User: The target is a bacterial helix-turn-helix protein.

Target sequence: MKKGGEPDIRERFGAAVRDRRESLHLTQEEFADRAGIHRTYLSDIERGTRNPSLINIERVATALDLKPSELFKRIEQG

Starting antibody Fv, numbered sequentially along each chain: VH: QVQLVESGGGSVQPGRSLRLSCEASGFSITWYRMHWVRQPPGKGLEWVSSISSSGSVTAYADSVKGRFTISRDNARNSLYLQMNSLRLEDTAFYYCAKEKPGSSDSGMALDYWGQGTLVTVSS VL: QSVLTQPPSASGTPGQRVTISCSGSSSNFGRGYVYWYQQLPGTAPKLLIYRNDERPSGVPDRFSGSRSGTSASLAISGLRSEDEADYYCAAEENPSSRRGVFGTGTKVTVL

In silico complex, binder last:
């Protein structure tokens, strides 16, 4: 029995980040300002083309009003 | 092998309701923003609604706001459109579409589409 | 009330270059992107161009997109009979609004 492939962790992380940012009604520019990270870097994260560092994962989570654990729970649950 | 299949279309009188379903196979909708787009026969495309991957953020065209409700069930791999208070101008083919990953800064990169289901509203 | 305006039709002979314009406003072309769709007769639309000028895998490079201010353009070089279709531009109405808009559509005829 074949199953549909799950996207890799960078893609799942990016989806969770994008979903949370949108729920907070933030533009990518506003989010980048909150996180102290360049907008292009955050756009790459949301697209799933960047493997962010642990430090940047924490910055992203903080800018989204989440603990890193809460953000990863969304990745695991969908 | 990726497939989106719409169902639930049909003919109804104005003021009535219909519920459309979209079943996905070959991928999980869990990770993607999903859309409904409609096309009156012989006419152009009209964006209807979208819903974020968790379902927490929805958006609607002005023409349907307050009457239509988009929802999703990620465990069933399904997208829905509840259409209430239907009008003659709601007659159209209704397409389910998947948003391409990494297009979050604008949101109109719809890379997979179903074949549509026809809704006819007539007296 | 946003509208993306396209010419209703365009035509060319095989081998020619055809361009299709898409006119928007600052509200829908601000910091967002333009997308293009091809709809062959009797089929669902297909994503042709995203983020102004990027092609999905499988789209020939004779299709190209461009954007300047509140205008965008799709170019089809080396026109072929299979390019006869309806073409739509699309965008978001405002940054982060998540409300989409399609253009009025252009029927391309290959003479």
């Amino acid at each position: 029995m074949k199953k549909g492939g799950e996207p890799d962790i960078r893609e799942r992380f990016g989806a969770a980040v994008r979903d949370r940012r949108e729920s907070l009604h933030l533009t990518q520019e506003e989010f980048a300002d909150r996180a102290g990270i360049h907008r292009t870097y955050l756009s790459d994260i949301e697209r799933g083309t960047r493997n962010p560092s642990l430090i940047n994962i924490e910055r992203v989570a903080t800018a989204l009003d989440l603990k890193p654990s809460e953000l990863f729970k969304r990745i695991e649950q969908g | 092998q990726v497939q989106l299949v719409e169902s639930g279309g049909g003919s109804v009188q104005p003021g009535r309701s219909l519920r459309l379903s979209c079943e996905a196979s070959g991928f999980s909708i869990t990770w993607y923003r999903m859309h409904w787009v409609r096309q009156p026969p012989g006419k152009g495309l009209e964006w209807v609604s979208s819903i974020s991957s968790s379902g927490s953020v929805t958006a609607y065209a002005d023409s349907v706001k307050g009457r239509f409700t988009i929802s999703r069930d990620n465990a069933r791999n399904s997208l829905y459109l509840q259409m209430n208070s239907l009008r003659l101008e709601d007659t159209a083919f209704y397409y389910c579409a998947k948003e391409k990953p990494g297009s979050s800064d604008s949101g109109m990169a719809l890379d997979y589409w179903g074949q549509g289901t026809l809704v006819t509203v007539s007296s | 009330q946003s509208v993306l305006t396209q010419p209703p039709s365009a035509s060319g002979t095989p081998g020619q270059r055809v361009t299709i314009s898409c006119s928007g406003s600052s509200s829908n072309f601000g910091r967002g992107y333009v997308y293009w769709y091809q709809q062959l007769p009797g089929t669902a639309p297909k994503l042709l161009i995203y983020r102004n000028d990027e092609r999905p895998s499988g789209v020939p490079d004779r299709f190209s997109g461009s954007r300047s201010g509140t205008s965008a353009s799709l170019a089809i070089s080396g026109l072929r009979s299979e390019d006869e279709a309806d073409y739509y531009c699309a965008a978001e109405e405002n940054p982060s609004s998540r409300r989409g808009v399609f253009g009025t559509g252009t029927k391309v005829t290959v003479l």

Model: All structures and binding effects discussed here are computed, not measured.

User: The first variant pairs heavy Y32W with light R51K. Heavy Y32 grazes target P7, and light R51 sits near the like-charged target R47. Is the pair expected to be affinity-enhancing or affinity-reducing?

Model: It is expected to be reducing, so the starting design remains the parent. No reliable pose emerges to show new contacts. Tryptophan may be too bulky here, and lysine would not relieve the charge repulsion.

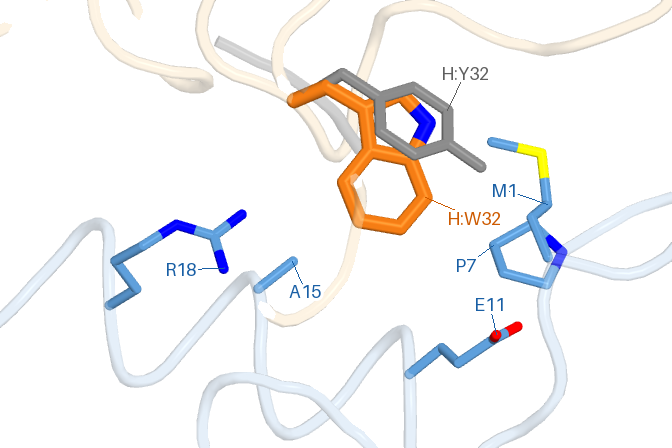
Heavy Y32W is shown with target P7, E11 and A15, with the old side chain gray, the new one orange and target residues blue. Dashes in these pictures mark polar contacts in a single prediction; a bond that most other predictions lack is treated as absent in the text.

User: Heavy S53 hydrogen-bonds to target D19 through side chain and backbone, while heavy P101 has no lasting contact. If we make heavy S53M and P101I, do we lose affinity?

Model: No, we are predicted to gain it, and this variant becomes the parent. Heavy M53, in CDR-H2, keeps the backbone bond and lies against target A15, A16 and D19. Heavy I101, in CDR-H3, meets target P7 and E11. The pose shifts, and heavy W31 leaves target A15. Added nonpolar contact probably explains the gain, though neither substitution is tested alone.

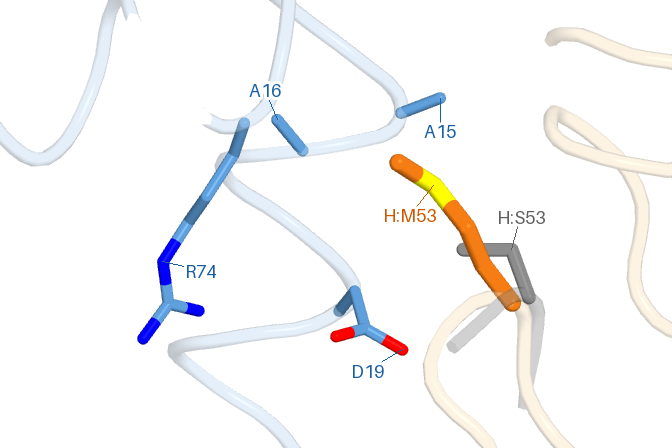
Heavy S53M is shown with target A15, A16 and D19.

User: Heavy S54 also hydrogen-bonds to target D19, and heavy D105 brushes target Q28 and S43. What do heavy S54T and D105L do to binding?

Model: They greatly weaken predicted binding, and the parent stays. The complex cannot be modelled with confidence. Threonine's extra methyl might crowd the bonds to target D19, or leucine might suit its polar surroundings poorly.

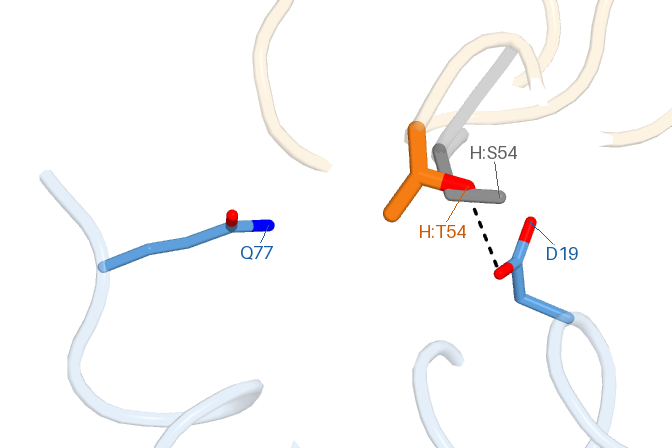
Heavy S54T is shown with target D19 and Q77.

User: Heavy T30 rests on target G78, and heavy S52 hydrogen-bonds to target D19. Could you tell me whether heavy T30S with S52K makes this a weaker binder?

Model: Yes, a much weaker one in the prediction, so both are dropped. The pose is uncertain. Although lysine complements aspartate in charge, it may be too long for a spot where serine already reaches target D19.

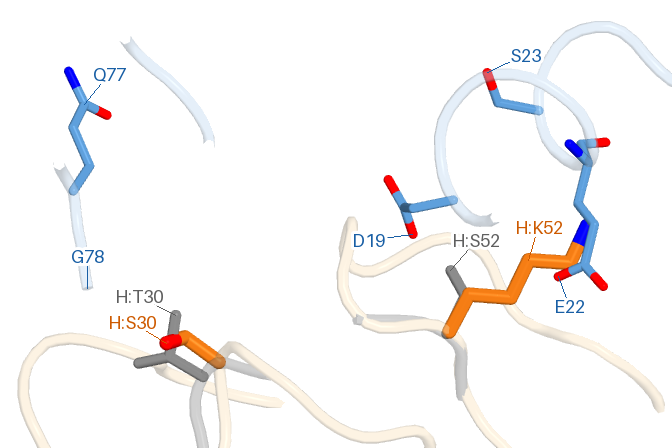
Heavy T30S and S52K are laid onto the parent's pose, with target D19, E22 and G78.

User: Heavy W31 lies against target P7, R12, I75 and G78, heavy M53 against target A15, A16 and D19, and heavy I101 against target P7 and E11. Is combining heavy W31Y, M53S and I101G harmful or helpful to the complex?

Model: Very harmful, as computed, and the parent is kept. No dependable pose results. All three side chains shrink, which probably strips away much of the nonpolar contact.

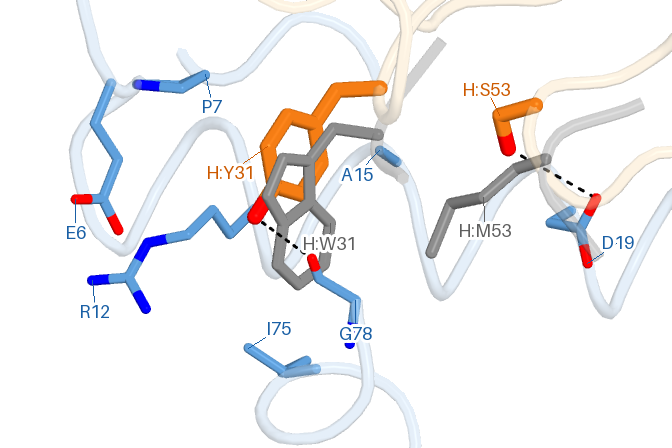
Heavy W31Y and M53S are shown with target P7, R12, A15, D19 and I75.

User: The backbone of heavy S103 hydrogen-bonds to target R18, while light R99 makes no persistent contact. Classify the effect of heavy S103G with light R99T on binding as increased, decreased or unchanged.

Model: Increased, by prediction, and both carry forward. Heavy G103 lightly touches target R18, Q28, E46 and R47, light T99 remains unengaged, and heavy W31 picks up target Q77. These contacts do not clearly explain the gain, though glycine may let CDR-H3 settle more easily.

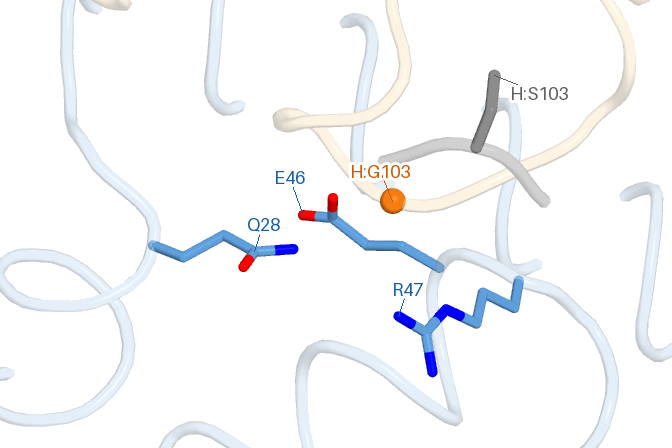
Heavy S103G is shown with target Q28, E46 and R47, the old binder laid onto the new pose.

User: Heavy M53 covers target A15, A16 and D19, and heavy V57 leans on target E22. Are heavy M53S and V57S together expected to enhance or reduce affinity?

Model: They are expected to reduce it sharply, so neither is kept. There is no trustworthy pose, but two small polar residues probably cannot replace the packing of CDR-H2 against the target helix.

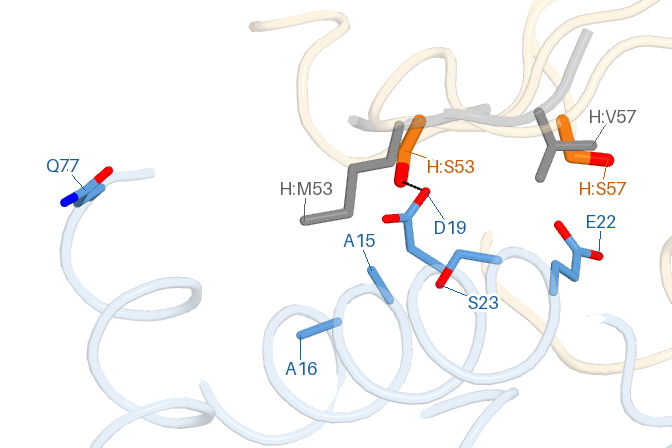
Heavy M53S and V57S are shown with target A15, A16, D19 and E22.

User: In CDR-L3, light S96 has no stable contact, while light R98 lies against target E22 and forms a salt bridge with it. If we make light S96N and R98Y, do we lose affinity?

Model: No, predicted affinity is about the same, and the parent stays. Light N96 grazes target T27, light Y98 rests on target E22, and heavy W31 loses target Q77. The salt bridge seems dispensable when an aromatic ring maintains the packing.

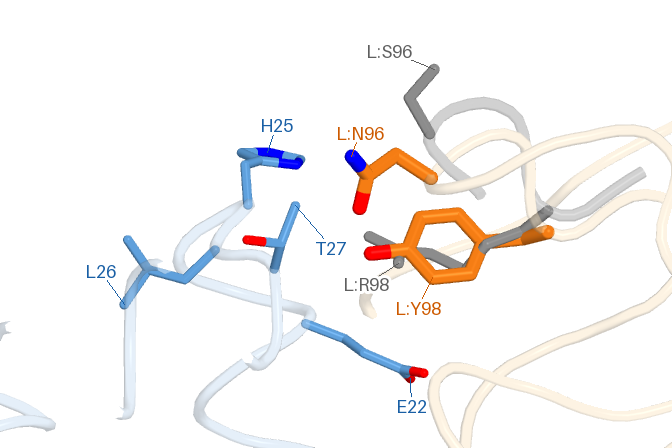
Light R98Y and S96N are shown with target E22, H25 and T27.

User: Heavy S104 hydrogen-bonds to target R21 and sits against target Q28, while heavy G107 has no regular partner. What do heavy S104I and G107D do to binding?

Model: They weaken modelled binding and are discarded. Heavy I104 only skims target R18, heavy D107 finds no partner, and heavy W31 loses target Q77. Removing the serine hydroxyl from this polar patch is a plausible cause, though the added charge may also matter.

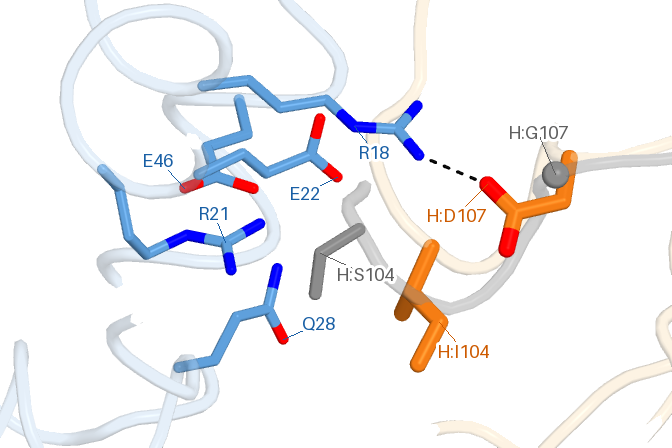
Heavy S104I and G107D are shown with target R18, R21, E22 and Q28.

User: Heavy E99 forms a salt bridge with target R18, heavy G103 brushes target R18, Q28, E46 and R47, and heavy G107 is unengaged. Could you tell me whether heavy E99Q, G103K and G107E make this a weaker binder?

Model: Yes, it is predicted to be weaker, and the parent stands. Heavy Q99 loses the salt bridge, and heavy E107 brings negative charge near target E22. Those costs apparently outweigh a backbone bond from heavy K103 to target R18, new packing of heavy I101 on target A15, and relief of the repulsion between heavy R33 and target R18.

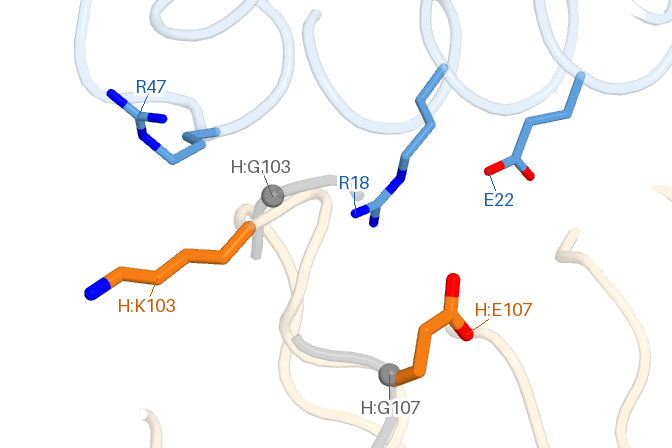
Heavy G103K and G107E are shown with target R18, E22 and R47, the old binder laid onto the new pose.

User: Heavy F27 rests on target M1, and heavy I101 on target P7 and E11. Is heavy F27N with I101K harmful or helpful to the complex?

Model: Severely harmful in the prediction, so neither carries forward. No convincing pose is found. Both substitutions trade a hydrophobic side chain for a polar one, probably sacrificing packing.

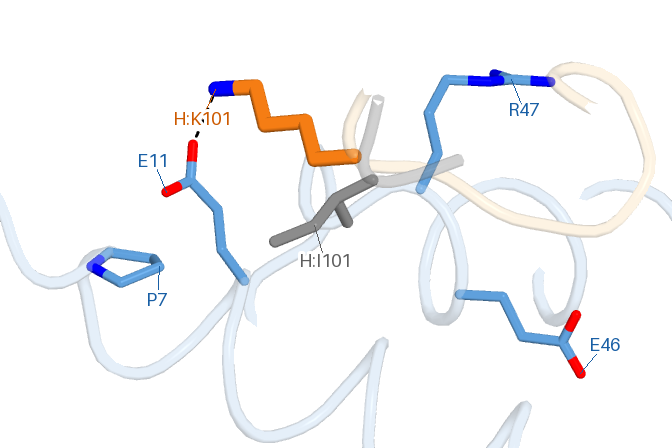
Heavy I101K is shown with target P7 and E11.

User: In CDR-H1, heavy G26 bonds backbone to backbone with target G4, heavy F27 contacts target M1, and heavy T30 grazes target Q77 and G78. Classify binding after heavy G26T, F27L and T30A as increased, decreased or unchanged.

Model: Decreased, as computed, and the parent is retained. Only glancing contacts remain: heavy T26 with target G4 and G5, heavy L27 with target G4, and heavy A30 with target G78. The loop seems to lose its hold on the target's N-terminus.

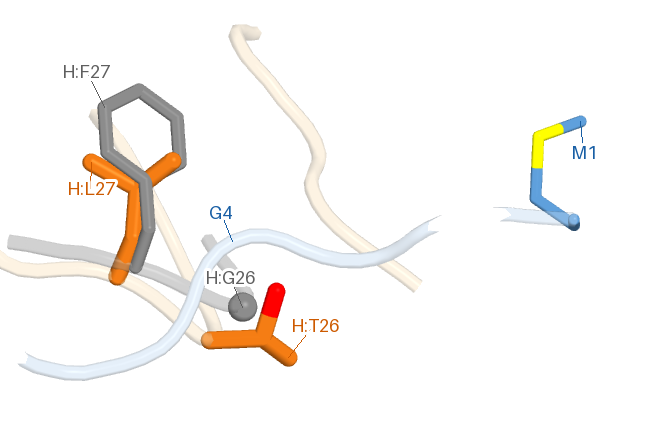
Heavy G26T and F27L are shown with target M1 and G4.

User: The backbones of heavy G26 and G102 hydrogen-bond to target G4 and R18 respectively, and heavy Y32 now lies against target M1. Are heavy G26D, Y32V and G102K expected to enhance or reduce affinity?

Model: They are expected to reduce it and are set aside. Heavy D26 just reaches target G5, heavy V32 has no lasting contact, and heavy K102 meets target E11 and T49 but approaches the positive target R10. The pose shifts: heavy G103 gains a backbone bond with target R47, heavy W31 leaves target Q77, and heavy R33 moves away from target R18. The lost glycine bonds and new repulsion may outweigh the gains.

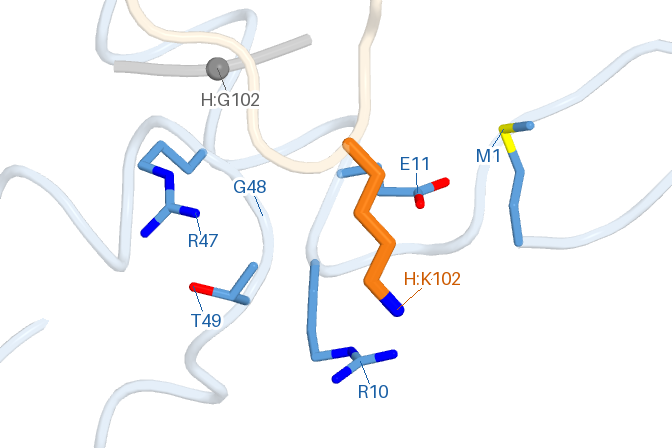
Heavy G102K is shown with target R10, E11 and T49, the old binder laid onto the new pose.

User: Heavy M53 sits on target A15, A16 and D19, and heavy G102 has its backbone bond to target R18. If we make heavy M53H and G102N, do we lose affinity?

Model: Yes, predicted affinity falls steeply, and the parent stays. The binder cannot be placed reliably. Histidine may fit the alanine patch less well than flexible methionine, or CDR-H3 may need glycine at heavy 102.

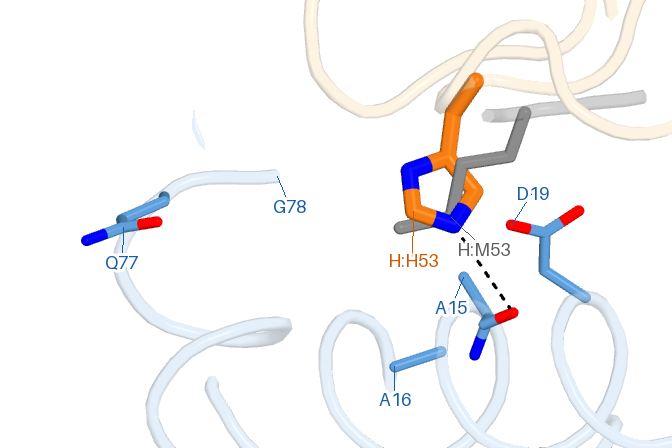
Heavy M53H is shown with target A15, A16 and D19.

User: Heavy I101 contacts target P7 and E11, while heavy D105 has no consistent contact in this parent. What do heavy I101R and D105L do to binding?

Model: They weaken computed binding greatly, so both are dropped. The pose is unresolved. Arginine may be a poor replacement for compact, nonpolar isoleucine, but heavy D105L also features in an earlier large loss, so either could be responsible.

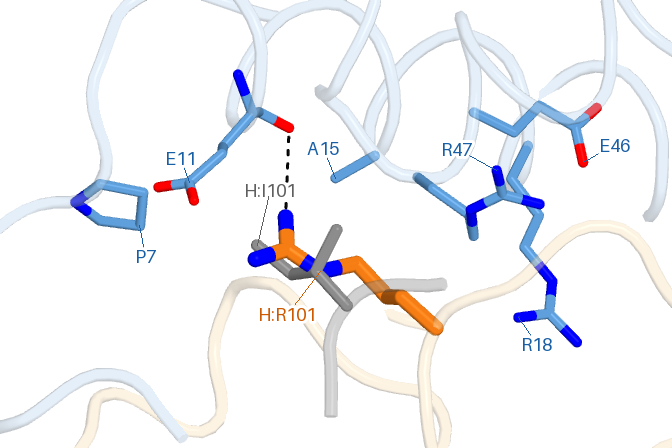
Heavy I101R is shown with target P7, E11, A15 and R18.

User: Heavy G107 and light E92 lack stable contacts, and light R98 has its packing and salt bridge with target E22. Could you tell me whether heavy G107I with light E92D and R98Y makes this a weaker binder?

Model: Not weaker; it is predicted to be far stronger, and becomes the parent. Heavy I107 grazes target R18, light Y98 rests on target E22, and light D92 stays unengaged. Heavy W31 loses target Q77, but heavy S104 gains hydrogen bonds to target R18, Q28 and the backbone of target S43. Since light R98Y appears earlier in a neutral variant, heavy I107 or light D92 may be helping to shape CDR-H3, though neither is isolated.

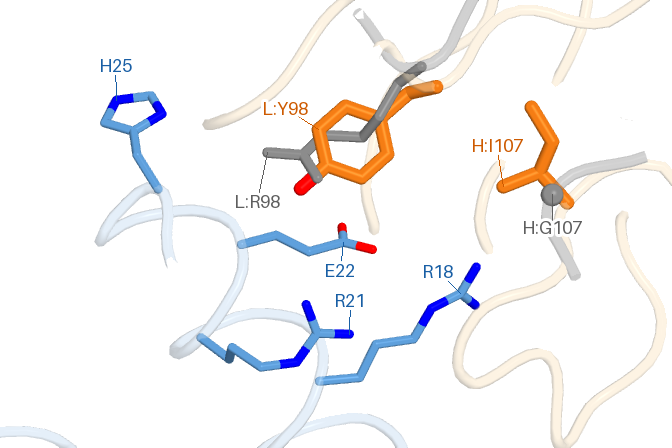
Light R98Y and heavy G107I are shown with target R18, R21 and E22.

User: The backbone of heavy S106 hydrogen-bonds to target R18, and light Y33 hydrogen-bonds to target R47. Is heavy S106N with light Y33F harmful or helpful to the complex?

Model: Very harmful, by prediction, and the parent is kept. Heavy N106 retains the backbone bond, but light F33 loses contact. Heavy S104 also loses its bond to the target S43 backbone and its packing on target E46. The missing tyrosine hydroxyl, the larger asparagine or both may unsettle this polar network.

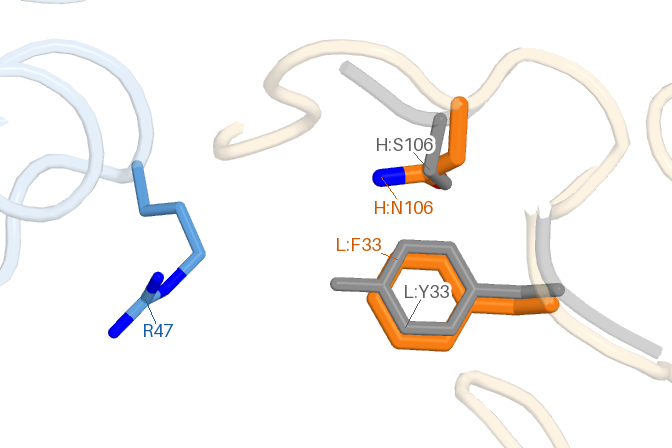
Heavy S106N and light Y33F are shown with target R47.

User: Which design is best overall?

Model: The one carrying heavy S53M, P101I, S103G and G107I with light E92D, R98Y and R99T. It is predicted to bind far better than the start, with a confidently modelled interface.

Its sequence is: VH: QVQLVESGGGSVQPGRSLRLSCEASGFSITWYRMHWVRQPPGKGLEWVSSISMSGSVTAYADSVKGRFTISRDNARNSLYLQMNSLRLEDTAFYYCAKEKIGGSDSIMALDYWGQGTLVTVSS VL: QSVLTQPPSASGTPGQRVTISCSGSSSNFGRGYVYWYQQLPGTAPKLLIYRNDERPSGVPDRFSGSRSGTSASLAISGLRSEDEADYYCAADENPSSYTGVFGTGTKVTVL

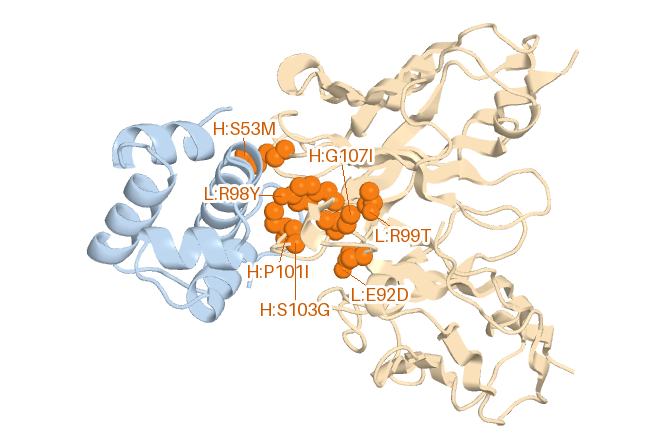
The final complex is shown with the target pale blue, the binder pale orange and side chains that differ from the start as orange spheres.

User: What does this target want from a binder?

Model: The predictions favor hydrophobic packing from heavy W31 on target P7, R12 and I75, heavy M53 on target A15 and A16, and heavy I101 on target P7 and E11. They favor small hydrogen-bonding side chains at heavy S52 and S54 for target D19, and at heavy S104 for target Q28 and S43. Target R18 takes acidic heavy E99 and the CDR-H3 backbone, while target R47 takes the hydroxyl of light Y33. Target E22 pairs with basic heavy R33 and packs against heavy V57 and light Y98. The best CDR-H3 also has glycines at heavy 102 and 103 and isoleucine at heavy 107.

The predictions disfavor polar replacements at heavy 53 and 101, larger residues in place of the interface serines, leucine at heavy 105, acids at heavy 107, and disturbing heavy G26, F27 or Y32. Every variant combines substitutions, so these preferences for single positions remain inferences.